# Side-chain replacements in a nanobody directed at a Saganbacteria thioredoxin

The chosen site on this thioredoxin from Saganbacteria posed a problem of mixed chemistry. A binder had to cover nonpolar side chains, satisfy exposed loop backbone and accommodate a charged rim. All binding effects below were computed from modelled structures, and neither structures nor outcomes were measured.

Target sequence: MHNYQSTKGISDLSVALKSGRPVVVKLGADWCPPCRQMKPILTELKQELDGKAVILDLDIEKNRDLAKQFKVTLIPTTIFYDKSGKVKSVKVGFLSKQQIKRELGL

Starting nanobody, numbered sequentially rather than by an antibody scheme: QVQLVESGGGLVQAGGSLRLSCAASGYAASNAQMGWFRQAPGKEREGVAAMDPDGTYTLYADSVKGRFTISRDKGKNTVYLQMDSLKPEDTATYYCAALSQPPDDVQRLHWGQGTQVTVSS

In silico complex, binder last:
């Protein structure tokens, strides 16, 4: 059985920030229960918001540069970027689908 | 409602050690992810260390890794920060933080009042 490999977050984020779409980045870890609870929510949002927003579910240990930039230690932490690539907000803790959509203005 | 009380701050010489304590009380405190943040004058508040509710998993800021150790007592209502090999740049107000989840689905971030740590050269 192969271990799945996490996507390198900084390169994915760079592409996402040039998309012209709002971007949602969740930093978490598989050992973190509320982070795991958010996974199906983010999977559904990726499908629902295809073409409208970019959703990245990133492992904090594999994305230490981003965690350092936002000084993240409590997880999950979700960073919202506007469509111009500027940080709109940073939310600490579990977010429901409706909370994420509200933050995106949807 | 979670309430947080920090203790253990003070003045210490560089190379020394301090141990901070944070006592948590109130609803759902034992189910909270807890951690330590710090803020030096003129700087933004930054994360230092955090621990999951069960005390199994930890996260550290790179600047303190290997020098600071977060731990949690039996019962999980008190979290500690052991600070070894202290440097003047560790001087800051240290805040305990807790993420609780009330029954109505909104996680709440709670802060203590802070305890001062001053490291002299």
């Amino acid at each position: 059985m192969h271990n799945y490999q996490s996507t390198k977050g900084i390169s994915d984020l760079s592409v996402a920030l040039k998309s012209g779409r709002p971007v949602v980045v969740k930093l978490g870890a598989d050992w973190c229960p509320p982070c795991r609870q958010m996974k199906p929510i983010l999977t559904e949002l990726k499908q629902e918001l295809d073409g409208k927003a970019v959703i990245l579910d990133l492992d904090i240990e594999k994305n230490r540069d981003l965690a350092k930039q936002f000084k993240v230690t409590l997880i999950p932490t979700t960073i919202f970027y506007d469509k111009s690539g500027k940080v709109k907000s940073v939310k600490v803790g579990f977010l429901s689908k409706q909370q994420i959509k509200r933050e995106l203005g949807l | 409602q979670v309430q947080l009380v920090e203790s253990g701050g003070g003045l210490v010489q560089a190379g020394g050690s301090l141990r901070l304590s944070c006592a948590a009380s109130g609803y759902a405190a034992s189910n909270a992810q807890m951690g330590w943040f710090r803020q030096a004058p003129g700087k933004e508040r930054e994360g230092v260390a955090a621990m999951d509710p069960d005390g199994t998993y930890t996260l550290y800021a790179d600047s303190v890794k290997g020098r600071f150790t977060i731990s949690r007592d039996k019962g999980k209502n008190t979290v500690y920060l052991q600070m070894d090999s202290l440097k003047p740049e560790d001087t800051a107000t240290y805040y305990c933080a807790a993420l609780s989840q009330p029954p109505d689905d909104v996680q709440r971030l709670h802060w203590g009042q802070g305890t001062q740590v001053t490291v002299s050269s």

Initially, binder Y57 and L59 in CDR2 lay against target W31, while binder Q33, F37, A50 and L99 surrounded target L74. Binder Q33 and Q107 hydrogen-bonded to the backbone of target I75 and F94, respectively. Each design modified the best so far, called the working design, and was compared with it. All replacements were in the binder.

## The W31 and L74 surfaces

Carrying G35A/Y57E/L59V/Q101M, the binder was predicted to bind worse than the starting design. Y57 had covered target W31, and L59 had contacted target W31, I60 and I75, whereas G35 only grazed the target and Q101 made no lasting contact. No reliable complex emerged. Shortening L59 may have uncovered the nonpolar patch, although the replacements were not separated.

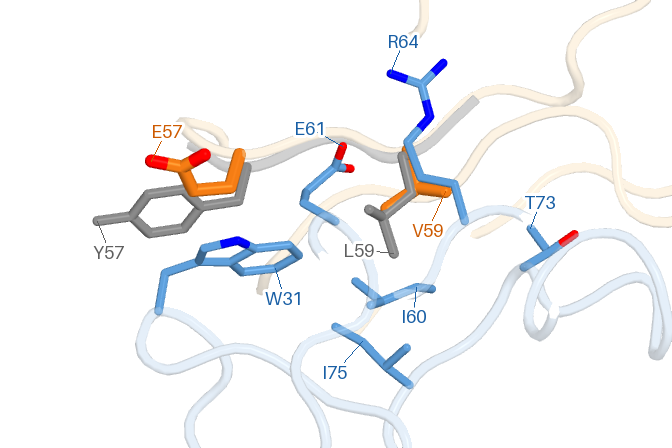
L59V and Y57E near target W31, I60 and I75, with old side chains gray, new ones orange and target residues blue. Only one of the repeated predictions is pictured each time, with dashes for its possible hydrogen bonds; the discussion ignores those that don't recur across predictions.

As modelled, the A50N/Y57F/L59N/A97V variant bound less tightly than the working design. A50 in CDR2 had rested on target T73 and L74, and A97 in CDR3 had brushed L74. The new binding mode was uncertain, but asparagines at 50 and 59 could have brought polar amides against surfaces offering few hydrogen-bond partners.

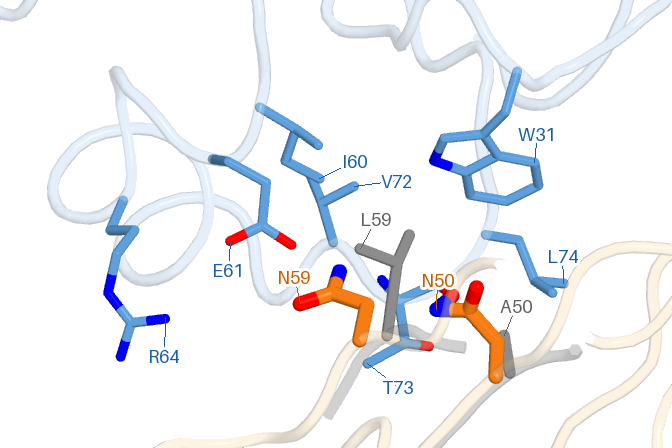
L59N and A50N near target W31, I60, T73 and L74.

The next design, A50Q/L59M/V106K/Q107K, weakened predicted binding and could not be placed with confidence. Besides changing both CDR2 packing residues, it put two lysines in CDR3. One displaced Q107, which had lain along target G93 and F94, so loss of its backbone hydrogen bond may have contributed.

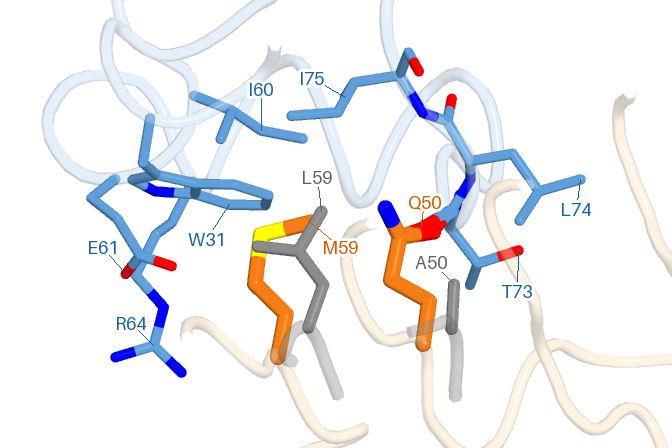
L59M and A50Q near target W31, T73, L74 and I75.

Computed affinity following L99F was lower. This CDR3 leucine had fitted against target L74, V92 and G93, and the variant had no dependable pose. Because phenylalanine is also nonpolar, the result suggested a problem of shape, with the rigid ring fitting less well than the branched chain.

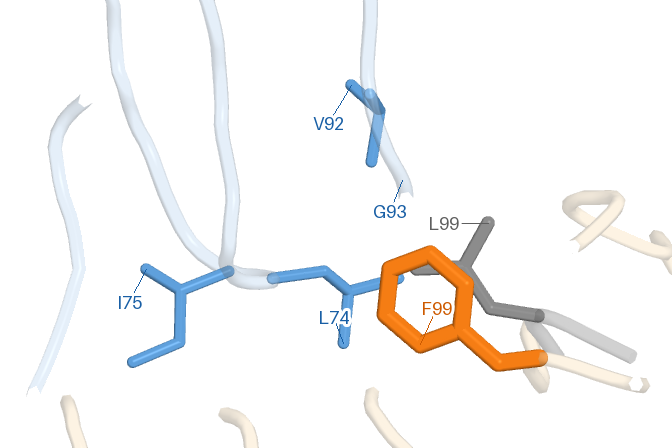
L99F near target L74, V92 and G93.

With L109F, the binder was expected to bind worse than the working design. L109 in CDR3 had made only glancing contact with target L74 and V92, yet the modelled complex became unreliable. The ring may have crowded neighboring binder residues, but the contacts did not establish a cause.

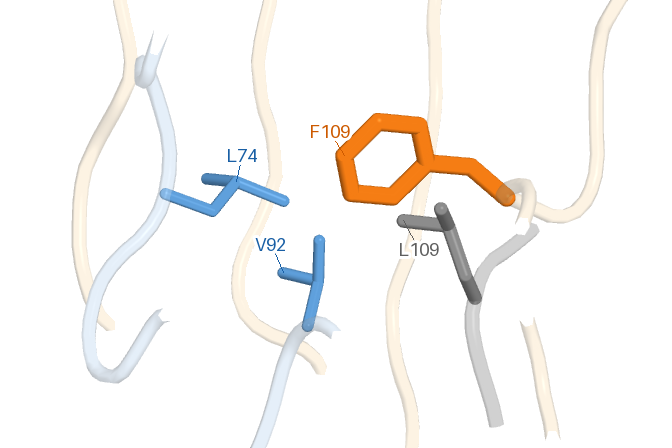
L109F near target L74 and V92.

Taken alone, A50Y gave a variant predicted to bind less tightly. The alanine methyl had sat directly against target T73 and L74, and no convincing arrangement was found with tyrosine. This suggested little room for a large side chain at position 50.

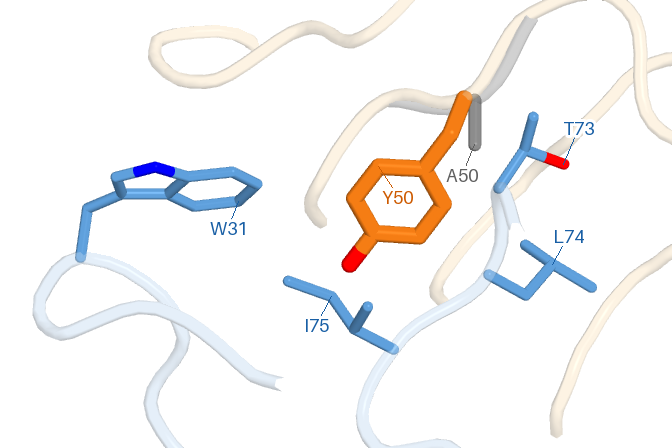
A50Y, laid onto the earlier design's pose, near target T73 and L74.

The combination G35D/A50F/L99V/L109F also reduced computed binding, leaving the pose unresolved. All four original residues had bordered target L74, and L109F had already been unfavorable alone. A carboxylate beside this leucine, more bulk at 50 and less reach at 99 were plausible additional penalties.

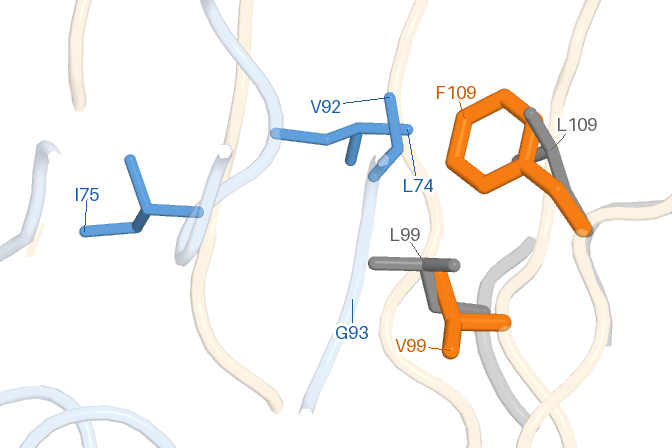
L99V and L109F, laid onto the earlier design's pose, near target L74, V92 and G93.

## CDR3 and the nonpolar patches

Predicted affinity following S100E/D104S was higher, and this became the working design. Neither CDR3 position touched the target consistently before or afterward, but binder Q101 now packed against target P34. Moving a negative charge along the loop may have altered its conformation, an indirect effect attributable only to the pair.

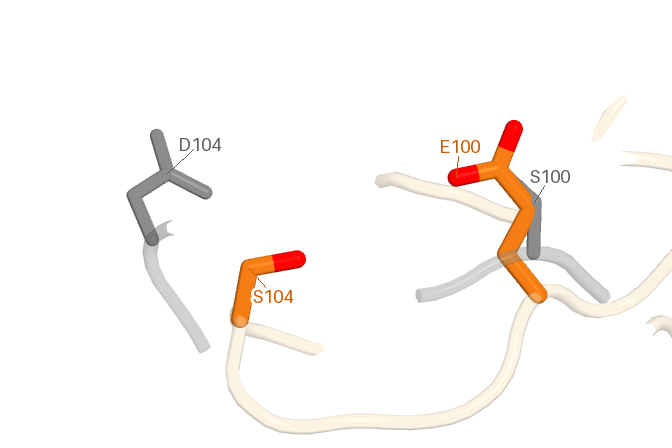
D104S and S100E, with the old binder laid onto the new pose and no target residue close enough to draw.

Carrying Y57F/L59F/S104L/L109Q, the binder was predicted to bind far worse than the working design. Y57 and L59 had covered target W31, L109 had by now settled against target V92, and S104 had no regular partner. No credible complex remained, possibly because the set combined extra bulk at 59 with polarity at 109.

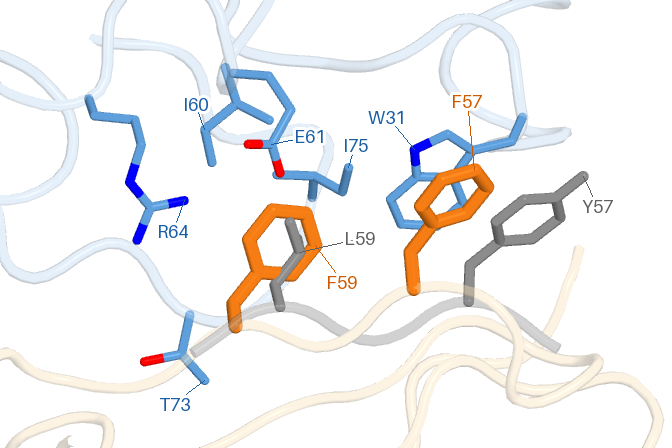
L59F and Y57F near target W31, I60 and I75.

The L99E/D105G variant was modelled as binding far less tightly, without a well-defined pose. D105 had scarcely reached the target, whereas L99 had contacted target L74, V92 and G93. Stripping water from a glutamate there would probably be costly, and glycine could also have loosened CDR3.

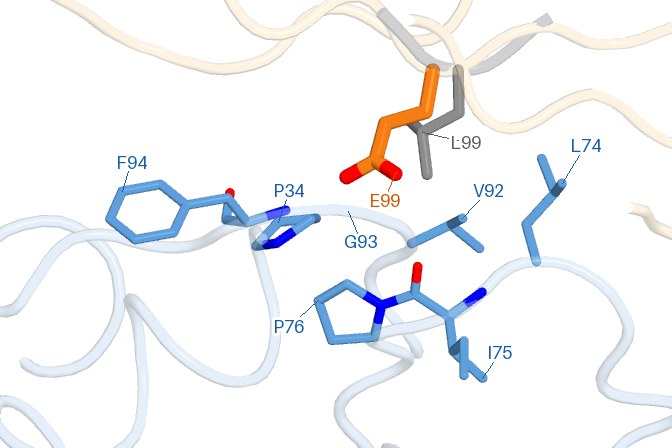
L99E near target L74, V92 and G93.

Introducing A50P/D52G/L59F/L99F greatly weakened predicted binding, and the orientation became uncertain. Binder D52 and L59 had touched target W31, while A50 and L99 had flanked target L74. L99F had been unfavorable alone, and the proline and glycine may additionally have distorted the CDR2 backbone.

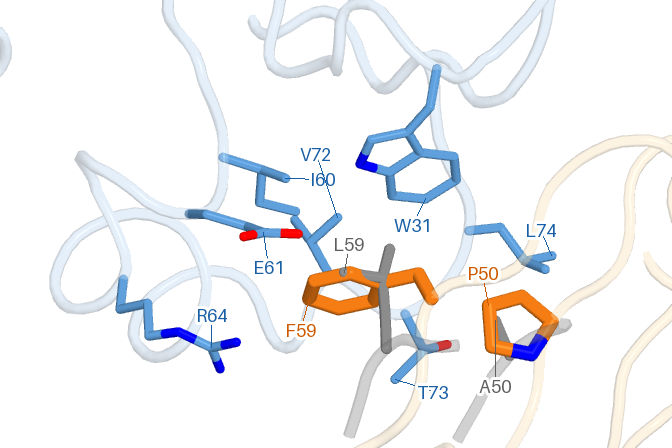
L59F and A50P near target W31, I60, T73 and L74.

Computed affinity following Y57W/L59M/L99G/L109P was much lower, with no trustworthy pose. The set reshaped the residues over target W31 and removed both CDR3 leucines that had met target V92. Glycine offers no side chain for packing and proline constrains the backbone, so several causes were possible.

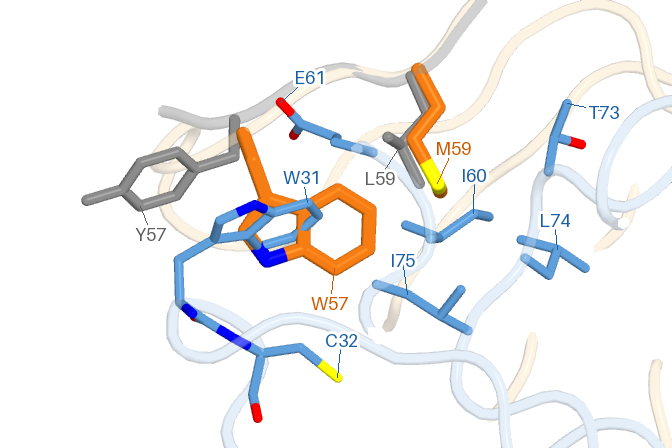
L59M and Y57W, laid onto the earlier design's pose, near target W31, I60 and I75.

With Y57L/L109R, the binder was expected to bind far worse, and its placement was unreliable. The ring against target W31 had become aliphatic, and the leucine against target V92 had become a long cation. Arginine seemed poorly suited to that valine, but its effect was not isolated.

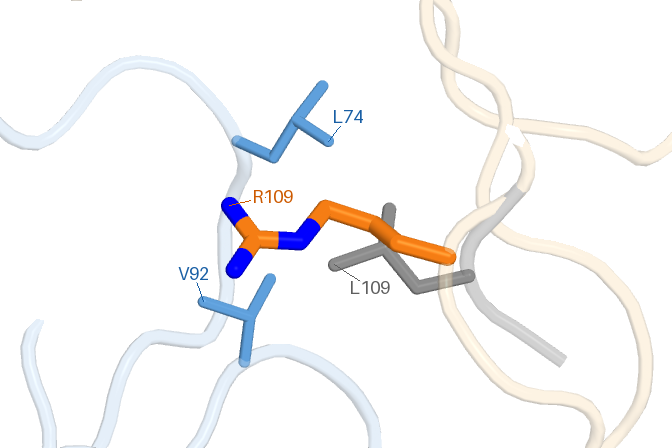
L109R near target L74 and V92.

On its own, Y57K gave a variant predicted to bind more tightly, and it was carried forward. Lysine packed on target W31 as tyrosine had, so the contact did not require an aromatic residue. Its methylenes can lie along an indole, and its charge might favor the ring face or nearby target E61, although no salt bridge appeared in this design.

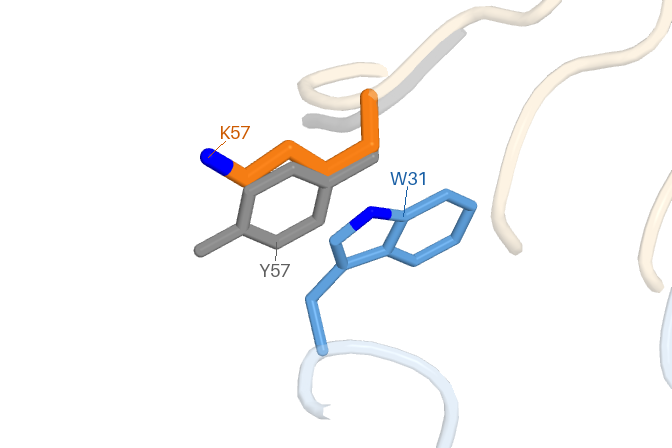
Y57K beside target W31.

The set Q33E/G35T/D52T/L59Y sharply reduced predicted binding and yielded no convincing complex. Q33 in CDR1 had packed on target L74 and hydrogen-bonded to the I75 backbone, and glutamate lacks its side-chain donor. Added bulk beside target L74 at 35, or altered packing on target W31 at 52 and 59, could also have mattered.

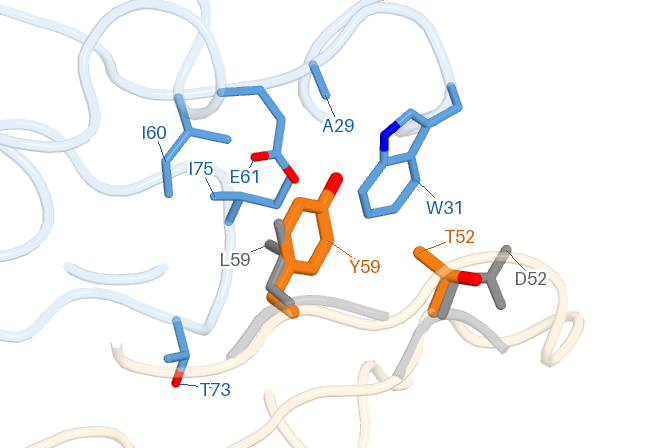
L59Y and D52T, laid onto the earlier design's pose, near target W31, I60 and I75.

## The P34, Q37 and F94 edge, and the W31 flank

Predicted affinity following P102I/V106S/Q107T was higher, and all three CDR3 replacements were retained. I102 gave up the proline's contacts with target P34 and Q37, while S106 lightly touched target Q37 and F94. T107 preserved the packing and backbone hydrogen bond at F94 and also reached P34. Binder Q101 and D105 gained hydrogen bonds to Q37, and binder Q33 now packed on target I75, suggesting that the loops had settled differently.

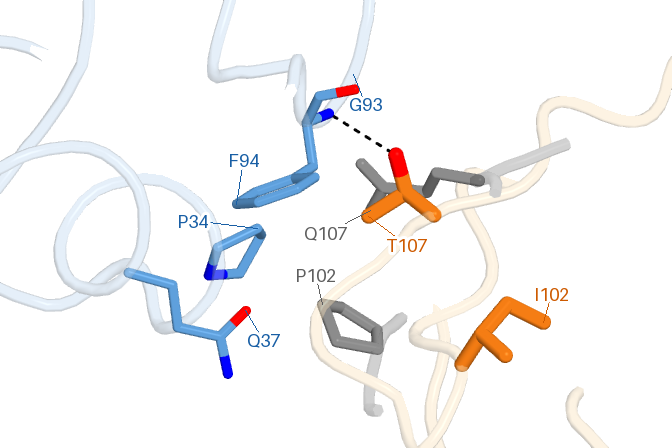
Q107T and P102I near target P34, Q37 and F94.

Carrying N31I/D54S/Q101E/D105T, the binder was predicted to bind better and became the working design. Positions 31 and 54 still lacked stable contacts. Both hydrogen bonds to target Q37 disappeared, and E101 only skimmed the target, but T105 packed on Q37 and target F94. Binder A32 gained target P34, while binder L99 lost target V92. Nonpolar packing, including the threonine methyl, may have outweighed exposed hydrogen bonds.

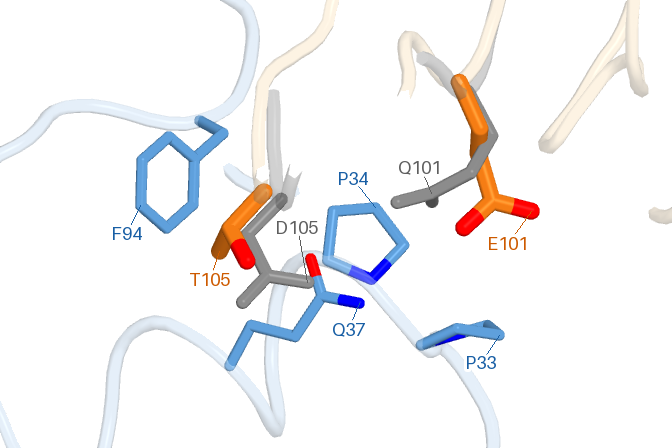
D105T and Q101E near target P33, P34, Q37 and F94.

The D52Y/T58K/L59H variant was modelled as binding less tightly, despite new polar contacts. Y52 kept target W31 and hydrogen-bonded to the target T73 backbone, H59 bonded to the target V72 backbone, and position 58 remained unengaged. Binder K57 and D62 formed salt bridges with target E61 and K68, respectively. However, position 59 lost target W31, I60 and I75, binder A32 lost target P34, and binder Q33 lost its packing on target L74. The polar gains apparently did not repay those losses.

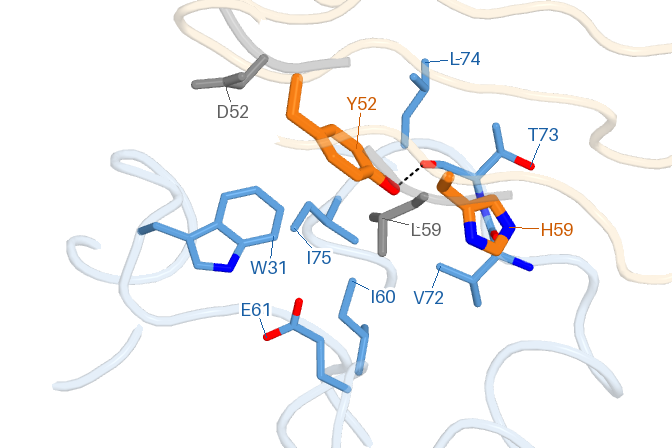
L59H and D52Y near target W31, I60, V72, T73 and I75.

Computed affinity following A29S/D52N/P103S/R108K was higher, and the set was kept. Positions 29, 103 and 108 had no persistent contacts in either design. N52 packed on target W31 as aspartate had, and binder E101 now packed on target P34. A neutral amide may be easier to bury beside tryptophan, although the contacts did not single out any replacement.

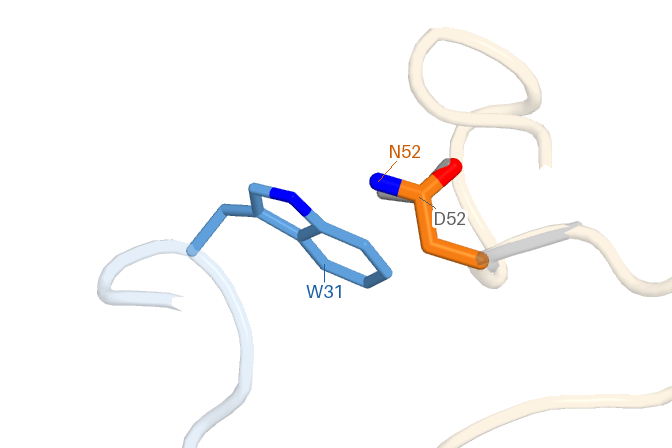
D52N beside target W31.

## Requirements of the site

This design was the best overall, with a confidently modelled interface and far better predicted binding than the start.

Final sequence: QVQLVESGGGLVQAGGSLRLSCAASGYASSIAQMGWFRQAPGKEREGVAAMNPSGTKTLYADSVKGRFTISRDKGKNTVYLQMDSLKPEDTATYYCAALEEISSTSTKLHWGQGTQVTVSS

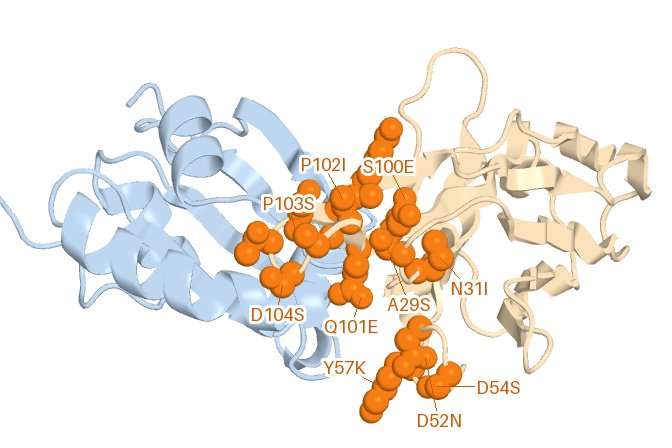
The final complex, with the target pale blue, the binder pale orange and side chains differing from the start as orange spheres.

The predictions favored close, moderately sized packing around the target's nonpolar loops. Alanine suited binder position 50 against target T73 and L74, and leucines suited 99 and 109 beside target G93 and V92. An aromatic replacement at each was unfavorable alone. Binder L59 spanned target W31, I60, T73 and I75, and every design that replaced it fared worse, although none changed it in isolation. Beside W31, lysine was favored over tyrosine at 57, and asparagine was accommodated at 52.

Binder Q33 and T107 supplied hydrogen bonds to the backbone of target I75 and F94. Compact A32, T105 and T107 covered target P34 and F94, while framework F37 met target L74 and framework E46 paired with target K71. Overall, the predictions favored preserving these contacts and varying the surrounding loops, while avoiding extra bulk or charge around L74 and V92 and polar bonds gained at the expense of central packing.